The target is a bacterial thioredoxin family protein.

Target sequence: MAIRRLRLSDLGGNNMADHSVVTKERFDQGFRYQDYIDQINVNKDRFQRYYDTAIDVVDENDTKDFKDLMNGPGGATRVMVVGEDWCPDVYRGMPLIARIAEVSGMDLRIFPRDSHLDIMNEFLKDGQFQSIPAVVFYTEGHEYLCHWIERPALANKDMAEINNKIETEMAGQDEQTVRRARRDQINGRFPDWQKATVQELKELISKAVNK

Starting minibinder: QSAAERLARLRILQEEFRKYLNYVLDEFADDDGSGSSSSDEEMRRQLNIMRSRFQRRMRKVLEQQ

All structures and binding effects described here are computed, and only experiments could confirm them.

The first mutant carries Glu42→Asn in the binder's second helix, where the glutamate pairs with target Arg46, hydrogen-bonds to the Asn43 backbone and lies near Asp45. The substitution is predicted to be neutral and is not kept. Asn42 finds no lasting partner, so losing an attraction and a repulsion together may roughly balance out.

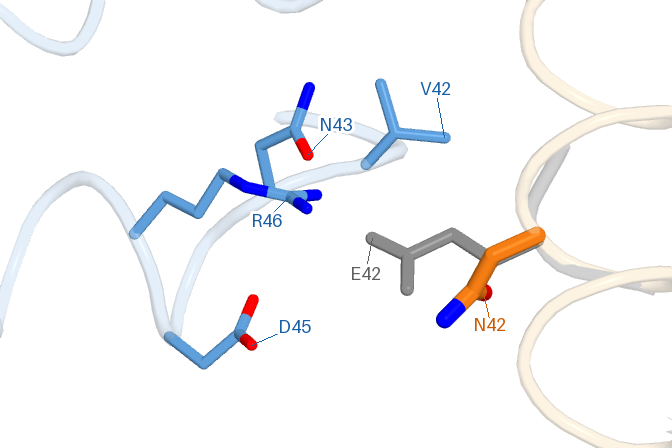
Glu42→Asn beside target Asn43, Asp45 and Arg46, with the old side chain gray, the new one orange and target residues blue. Only one of the repeated predictions is pictured each time, with dashes for its possible hydrogen bonds; a bond that most other predictions lack is treated as absent in the text.

Glu16→Asn and Arg57→Lys alter a first-helix salt bridge to target Arg113 and a second-helix residue touching target Asp114 and Gln130. Computed binding falls sharply, and the starting design stays. No reliable binding mode emerges; the lost acid is a plausible cause, but the effects cannot be separated.

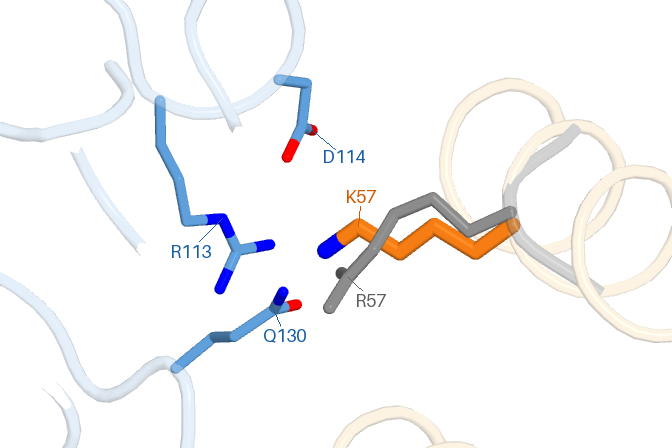
Arg57→Lys, overlaid on the earlier pose, near target Arg113, Asp114 and Gln130.

Arg53→Ser and Arg57→Leu replace second-helix arginines that both touch target Asp114, with Arg53 forming salt bridges to it and to Glu84. The pair is predicted to be very harmful and is dropped. The binder's placement becomes uncertain, perhaps because too much polar contact disappears from one patch.

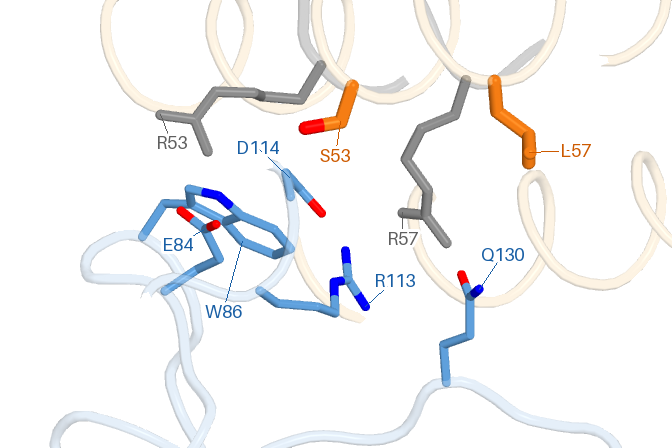
Arg53→Ser and Arg57→Leu, overlaid on the earlier pose, near target Glu84, Asp114 and Gln130.

Ala29→Arg falls in the binder's loop, where alanine rests against target Arg179 and Arg180 and its backbone bonds to Arg183. This is predicted to impair binding severely and is rejected. No dependable complex is obtained; a long, positive side chain probably suits this cluster of arginines poorly.

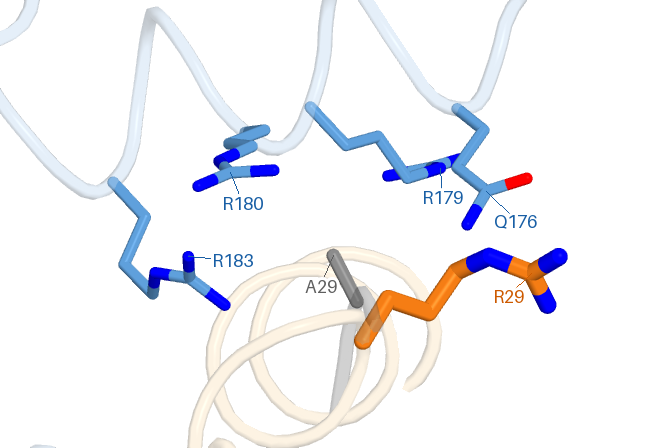
Ala29→Arg among target Arg179, Arg180 and Arg183.

Glu27→Ile removes a first-helix acid that pairs with target Arg46 and Arg92 and hydrogen-bonds to Tyr91. The modelled interaction gets much weaker, so Glu27 stays. The mutant cannot be placed with confidence, suggesting that these polar links matter: isoleucine can make none of them.

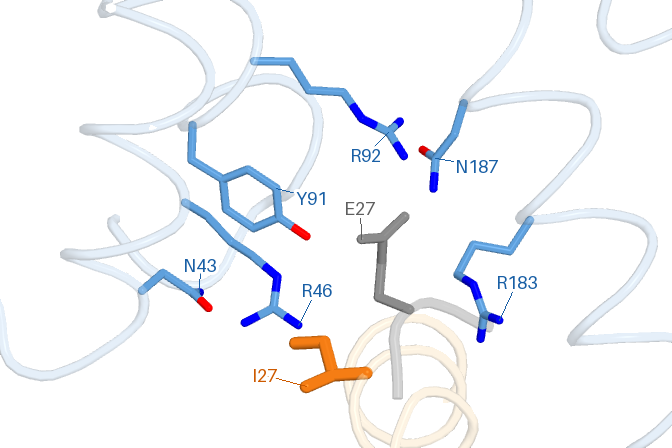
Glu27→Ile near target Arg46, Tyr91 and Arg92.

Glu16→Lys reverses the charge facing target Arg113, and Phe28→Trp enlarges a first-helix ring lying against target Arg46. Computed binding goes down steeply, and neither is kept. The pose is unresolved; repulsion from Arg113 is plausible, though the larger ring may contribute.

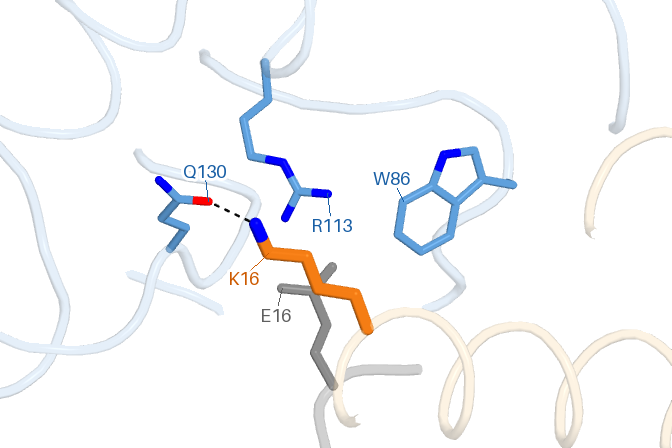
Glu16→Lys near target Trp86, Arg113 and Gln130.

Tyr23→Gln replaces a first-helix ring that contacts target Pro88 and Met159 and hydrogen-bonds to Arg151. It is predicted to improve binding, and this mutant becomes the best design so far. Gln23 retains the Pro88 contact and bonds to target Asp89, while binder Tyr20 gains a bond to the target's Ile132 backbone and binder Val24 reaches Pro88. The slimmer side chain may let the helix settle more closely.

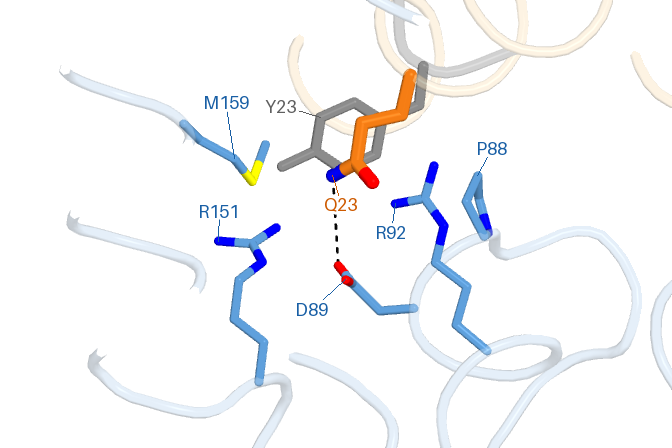
Tyr23→Gln near target Pro88, Asp89, Arg151 and Met159.

On this background, Glu15→Pro, Glu16→Asp and Arg45→Lys change residues touching target Phe129, Arg113 and Val42, respectively. The combination is predicted to be strongly deleterious and is discarded. No credible pose results. Proline may disrupt the first helix, although its effect is not isolated.

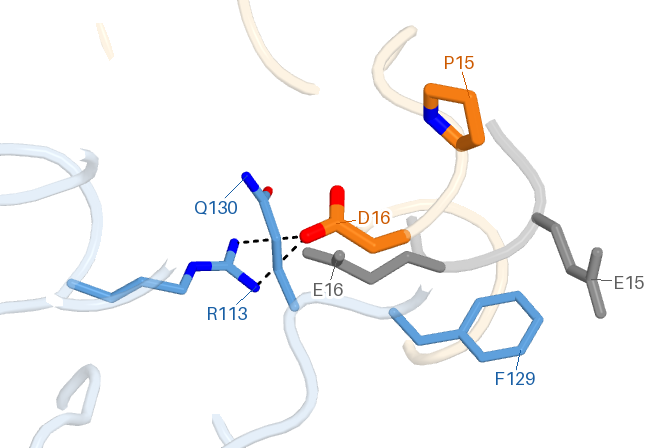
Glu15→Pro and Glu16→Asp near target Arg113, Phe129 and Gln130.

Glu27→Met and Arg53→Tyr replace the salt-bridge partners of target Arg46 and Arg92 and of target Glu84 and Asp114. The modelled interaction weakens greatly, leaving the best design so far unchanged. Met27 lies against target Arg46 and Tyr91, and Tyr53 against Trp86, Arg113 and Asp114. This packing apparently cannot offset the lost charge pairs and the lost hydrogen bonds of binder Tyr20 and Gln23.

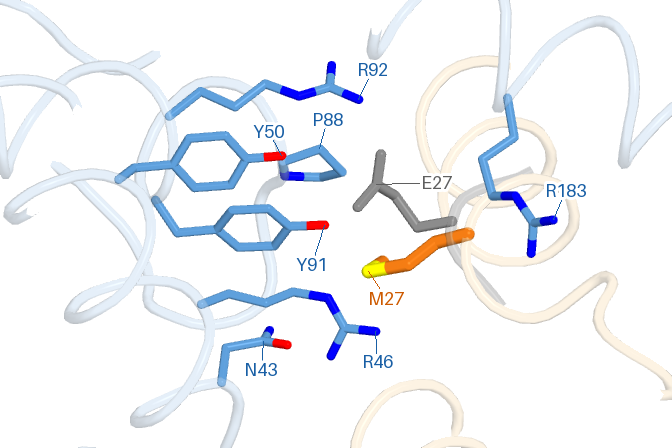
Glu27→Met near target Arg46, Tyr91 and Arg92.

Asp26→Glu lengthens a first-helix acid that bridges target Arg179 and Arg182. Computed binding goes down, and aspartate is retained. Glu26 pairs only with Arg182, and binder Asn22 loses its hydrogen bonds to Arg179, so length appears to matter here as well as charge.

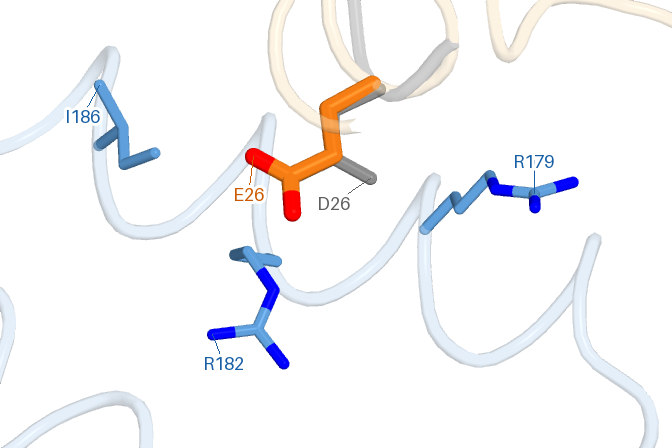
Asp26→Glu with target Arg179 and Arg182.

Glu16→Asp, Glu27→Leu and Asp30→Glu affect the partner of target Arg113, the partner of Arg46 and Arg92, and a loop residue whose backbone bonds to Arg180. Together they are predicted to impair binding greatly and are not adopted. The binder shifts, with Asp16 still paired to Arg113 and Glu30 pairing with target Arg183, but Leu27 has no stable contact. Losing the acid at 27 is a likely contributor.

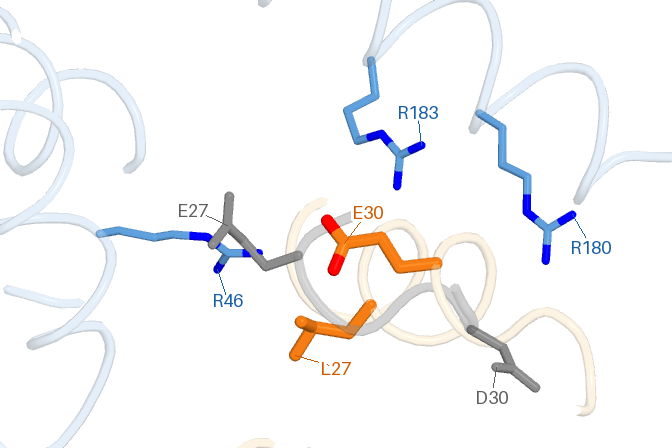
Glu27→Leu and Asp30→Glu near target Arg46, Arg180 and Arg183, with the earlier binder overlaid on the new pose.

Asp26→Gly and Asp31→Tyr remove the helix acid paired with target Arg179 and Arg182 and the loop acid paired with Arg183. This mutant is predicted to be highly deleterious and is set aside. Its placement is unreliable, probably because these arginines lose their counter-charges; glycine may also loosen the helix.

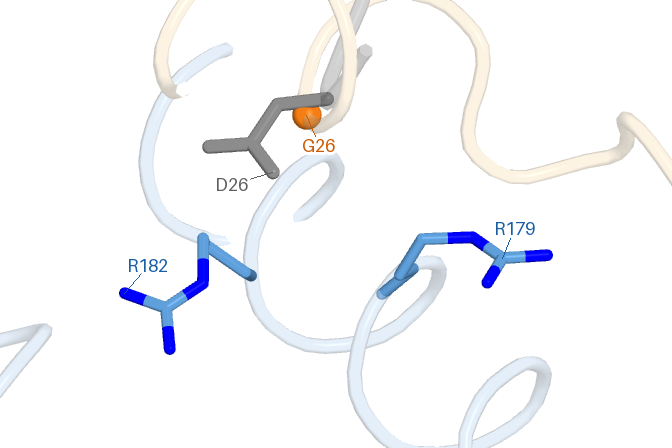
Asp26→Gly with target Arg179 and Arg182.

Gln46→Asn and Arg53→Ser shorten second-helix residues, one bonded to target Asn43 and the Trp86 backbone, the other to Glu84 and Asp114. The modelled interaction gets stronger, and both enter the best design so far. Asn46 keeps the Asn43 bond and touches target Val42, Ser53 bonds to target Arg113 and Asp114, and binder Arg56 now pairs with Asp114. Shorter side chains may seat this helix better. Serine's acceptability here points to Leu57 in the earlier pairing, though the backgrounds differ.

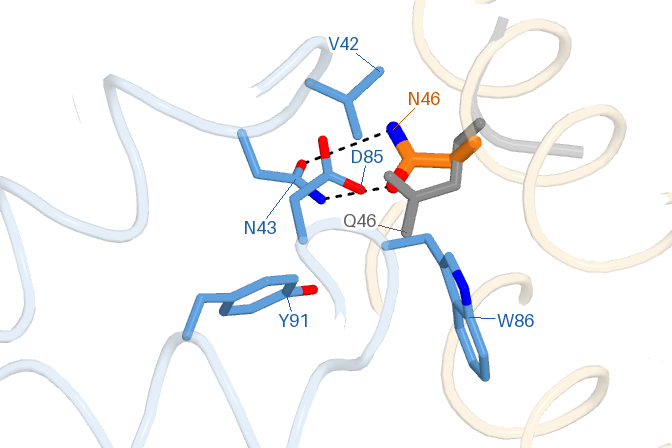
Gln46→Asn near target Val42, Asn43 and Trp86.

Glu27→Phe, Ala29→Thr and Asp32→Arg change the acid at target Arg46 and Arg92, the alanine against Arg179 and Arg180, and a loop residue that only grazes Arg180. Computed binding drops heavily, and none is carried forward. In a shifted pose, Thr29 bonds to target Arg182, Phe27 and Arg32 lie against Arg46, and binder Glu16 loses its salt bridge. The more positive binder surface probably suits this basic region poorly.

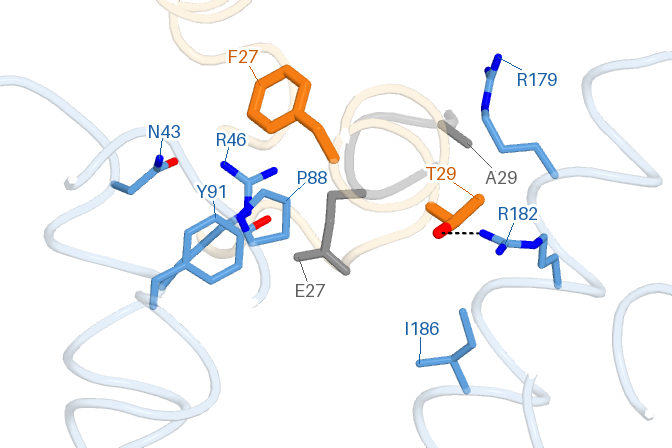
Glu27→Phe and Ala29→Thr near target Arg46, Tyr91, Arg179 and Arg182.

Lys19→Tyr, Leu25→Gln and Phe28→Asp replace first-helix residues that pair with target Glu150, rest on Arg179 and rest on Arg46, respectively. The set is predicted to be harmful and is dropped. Tyr19 bonds to target Arg151, Gln25 to Arg179, and Asp28 pairs with Arg46, which binder Glu27 no longer bridges. The new acid may simply displace an existing partner while giving up nonpolar packing.

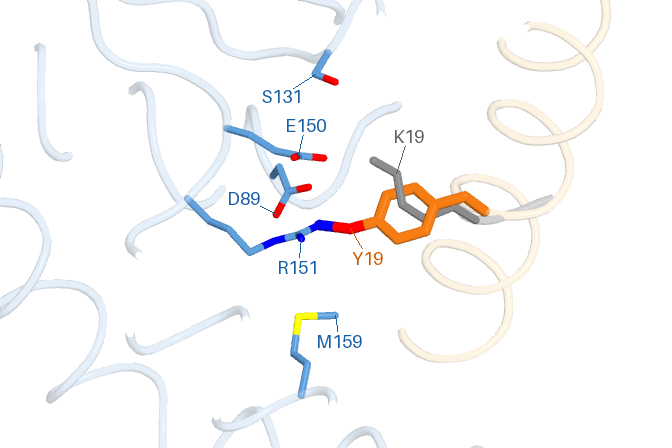
Lys19→Tyr near target Glu150 and Arg151.

Leu25→Asn and Asp26→Asn alter neighbors that both touch target Arg179, with Asp26 also bridging to Arg182. The modelled interaction gets weaker, and the original residues stay. Asn25 still touches Arg179 and Asn26 hydrogen-bonds to it, but a neutral amide is probably a poor replacement for the salt bridges.

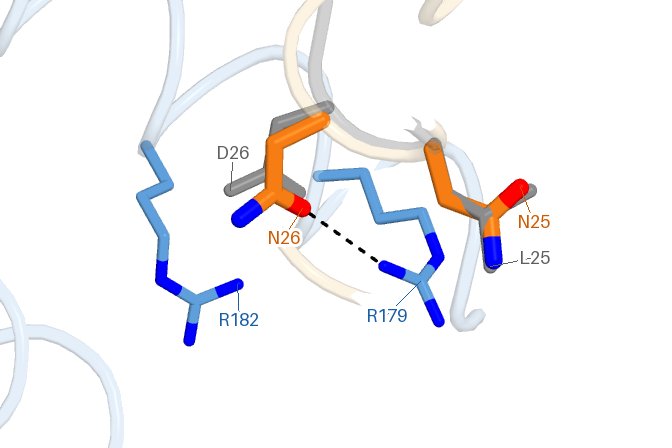
Leu25→Asn and Asp26→Asn with target Arg179 and Arg182.

Glu15→Arg and Glu16→Leu remove first-helix acids that contact target Phe129 and Arg113, respectively. The pair is predicted to impair binding severely and is rejected. No trustworthy pose remains, possibly because Arg113 loses its partner as a positive charge arrives nearby.

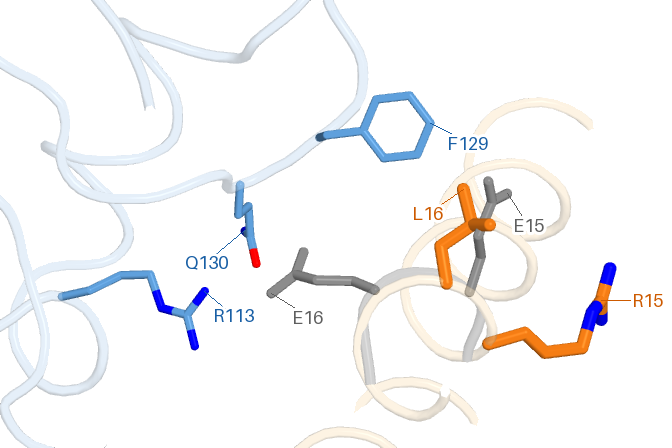
Glu15→Arg and Glu16→Leu, overlaid on the earlier pose, near target Arg113, Phe129 and Gln130.

Lys19→Glu, Asn46→Ile and Arg56→Phe change a lysine paired with target Glu150 but close to Arg151, an asparagine touching Val42 and Asn43, and an arginine paired with Asp114. Computed binding goes up, and all are kept. Glu19 has no persistent contact, Ile46 rests on target Val42, Phe56 covers target Asp114 and Leu117, and binder Tyr20 gains contacts with Pro88 and Asp89. Nonpolar packing and relief from repulsion by Arg151 may both help, but no single substitution can be credited.

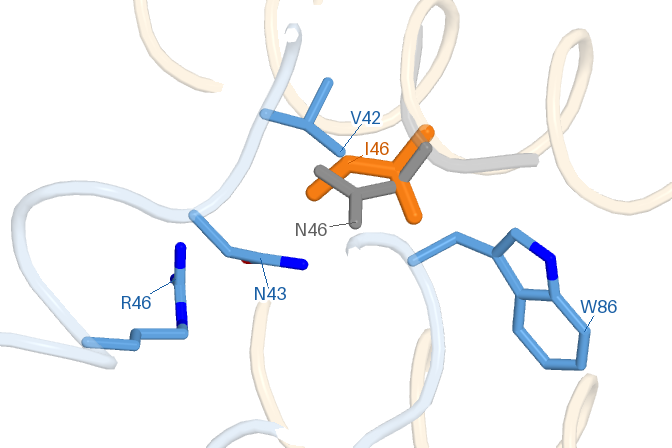
Asn46→Ile near target Val42, Asn43 and Trp86.

This mutant is the best overall and is predicted to bind far better than the starting design, with a confidently modelled interface. It differs by Lys19→Glu, Tyr23→Gln, Gln46→Ile, Arg53→Ser and Arg56→Phe.

Final sequence: QSAAERLARLRILQEEFREYLNQVLDEFADDDGSGSSSSDEEMRRILNIMRSSFQFRMRKVLEQQ

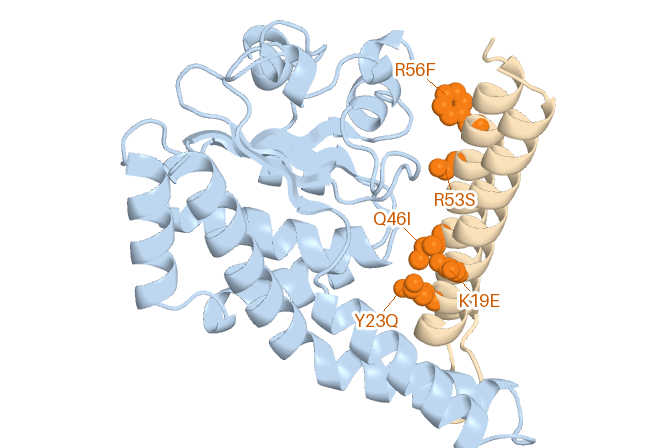
The whole final complex, with the target pale blue, the binder pale orange and side chains that differ from the start as orange spheres.

The predictions favor a binder that meets this target's arginines with well-placed acids. Binder Asp26 fits target Arg179 and Arg182, and Glu27 engages target Arg46, along with Arg49 in the final model. Binder Glu16 and Asp31 pair with target Arg113 and Arg183, though they were changed only in combinations. Alanine at binder position 29 sits among the arginines, while glutamine is preferred to tyrosine at 23, beside target Pro88.

Around these polar contacts, the models favor packing: binder Tyr20, Ile49, Met50 and Phe54 against target Trp86, Ile46 against Val42, and Phe56 against Leu117, with a small polar Ser53 beside Asp114. They argue against a hydrophobic residue at binder position 27, a longer or uncharged one at 26, and added positive charge facing the target's arginines.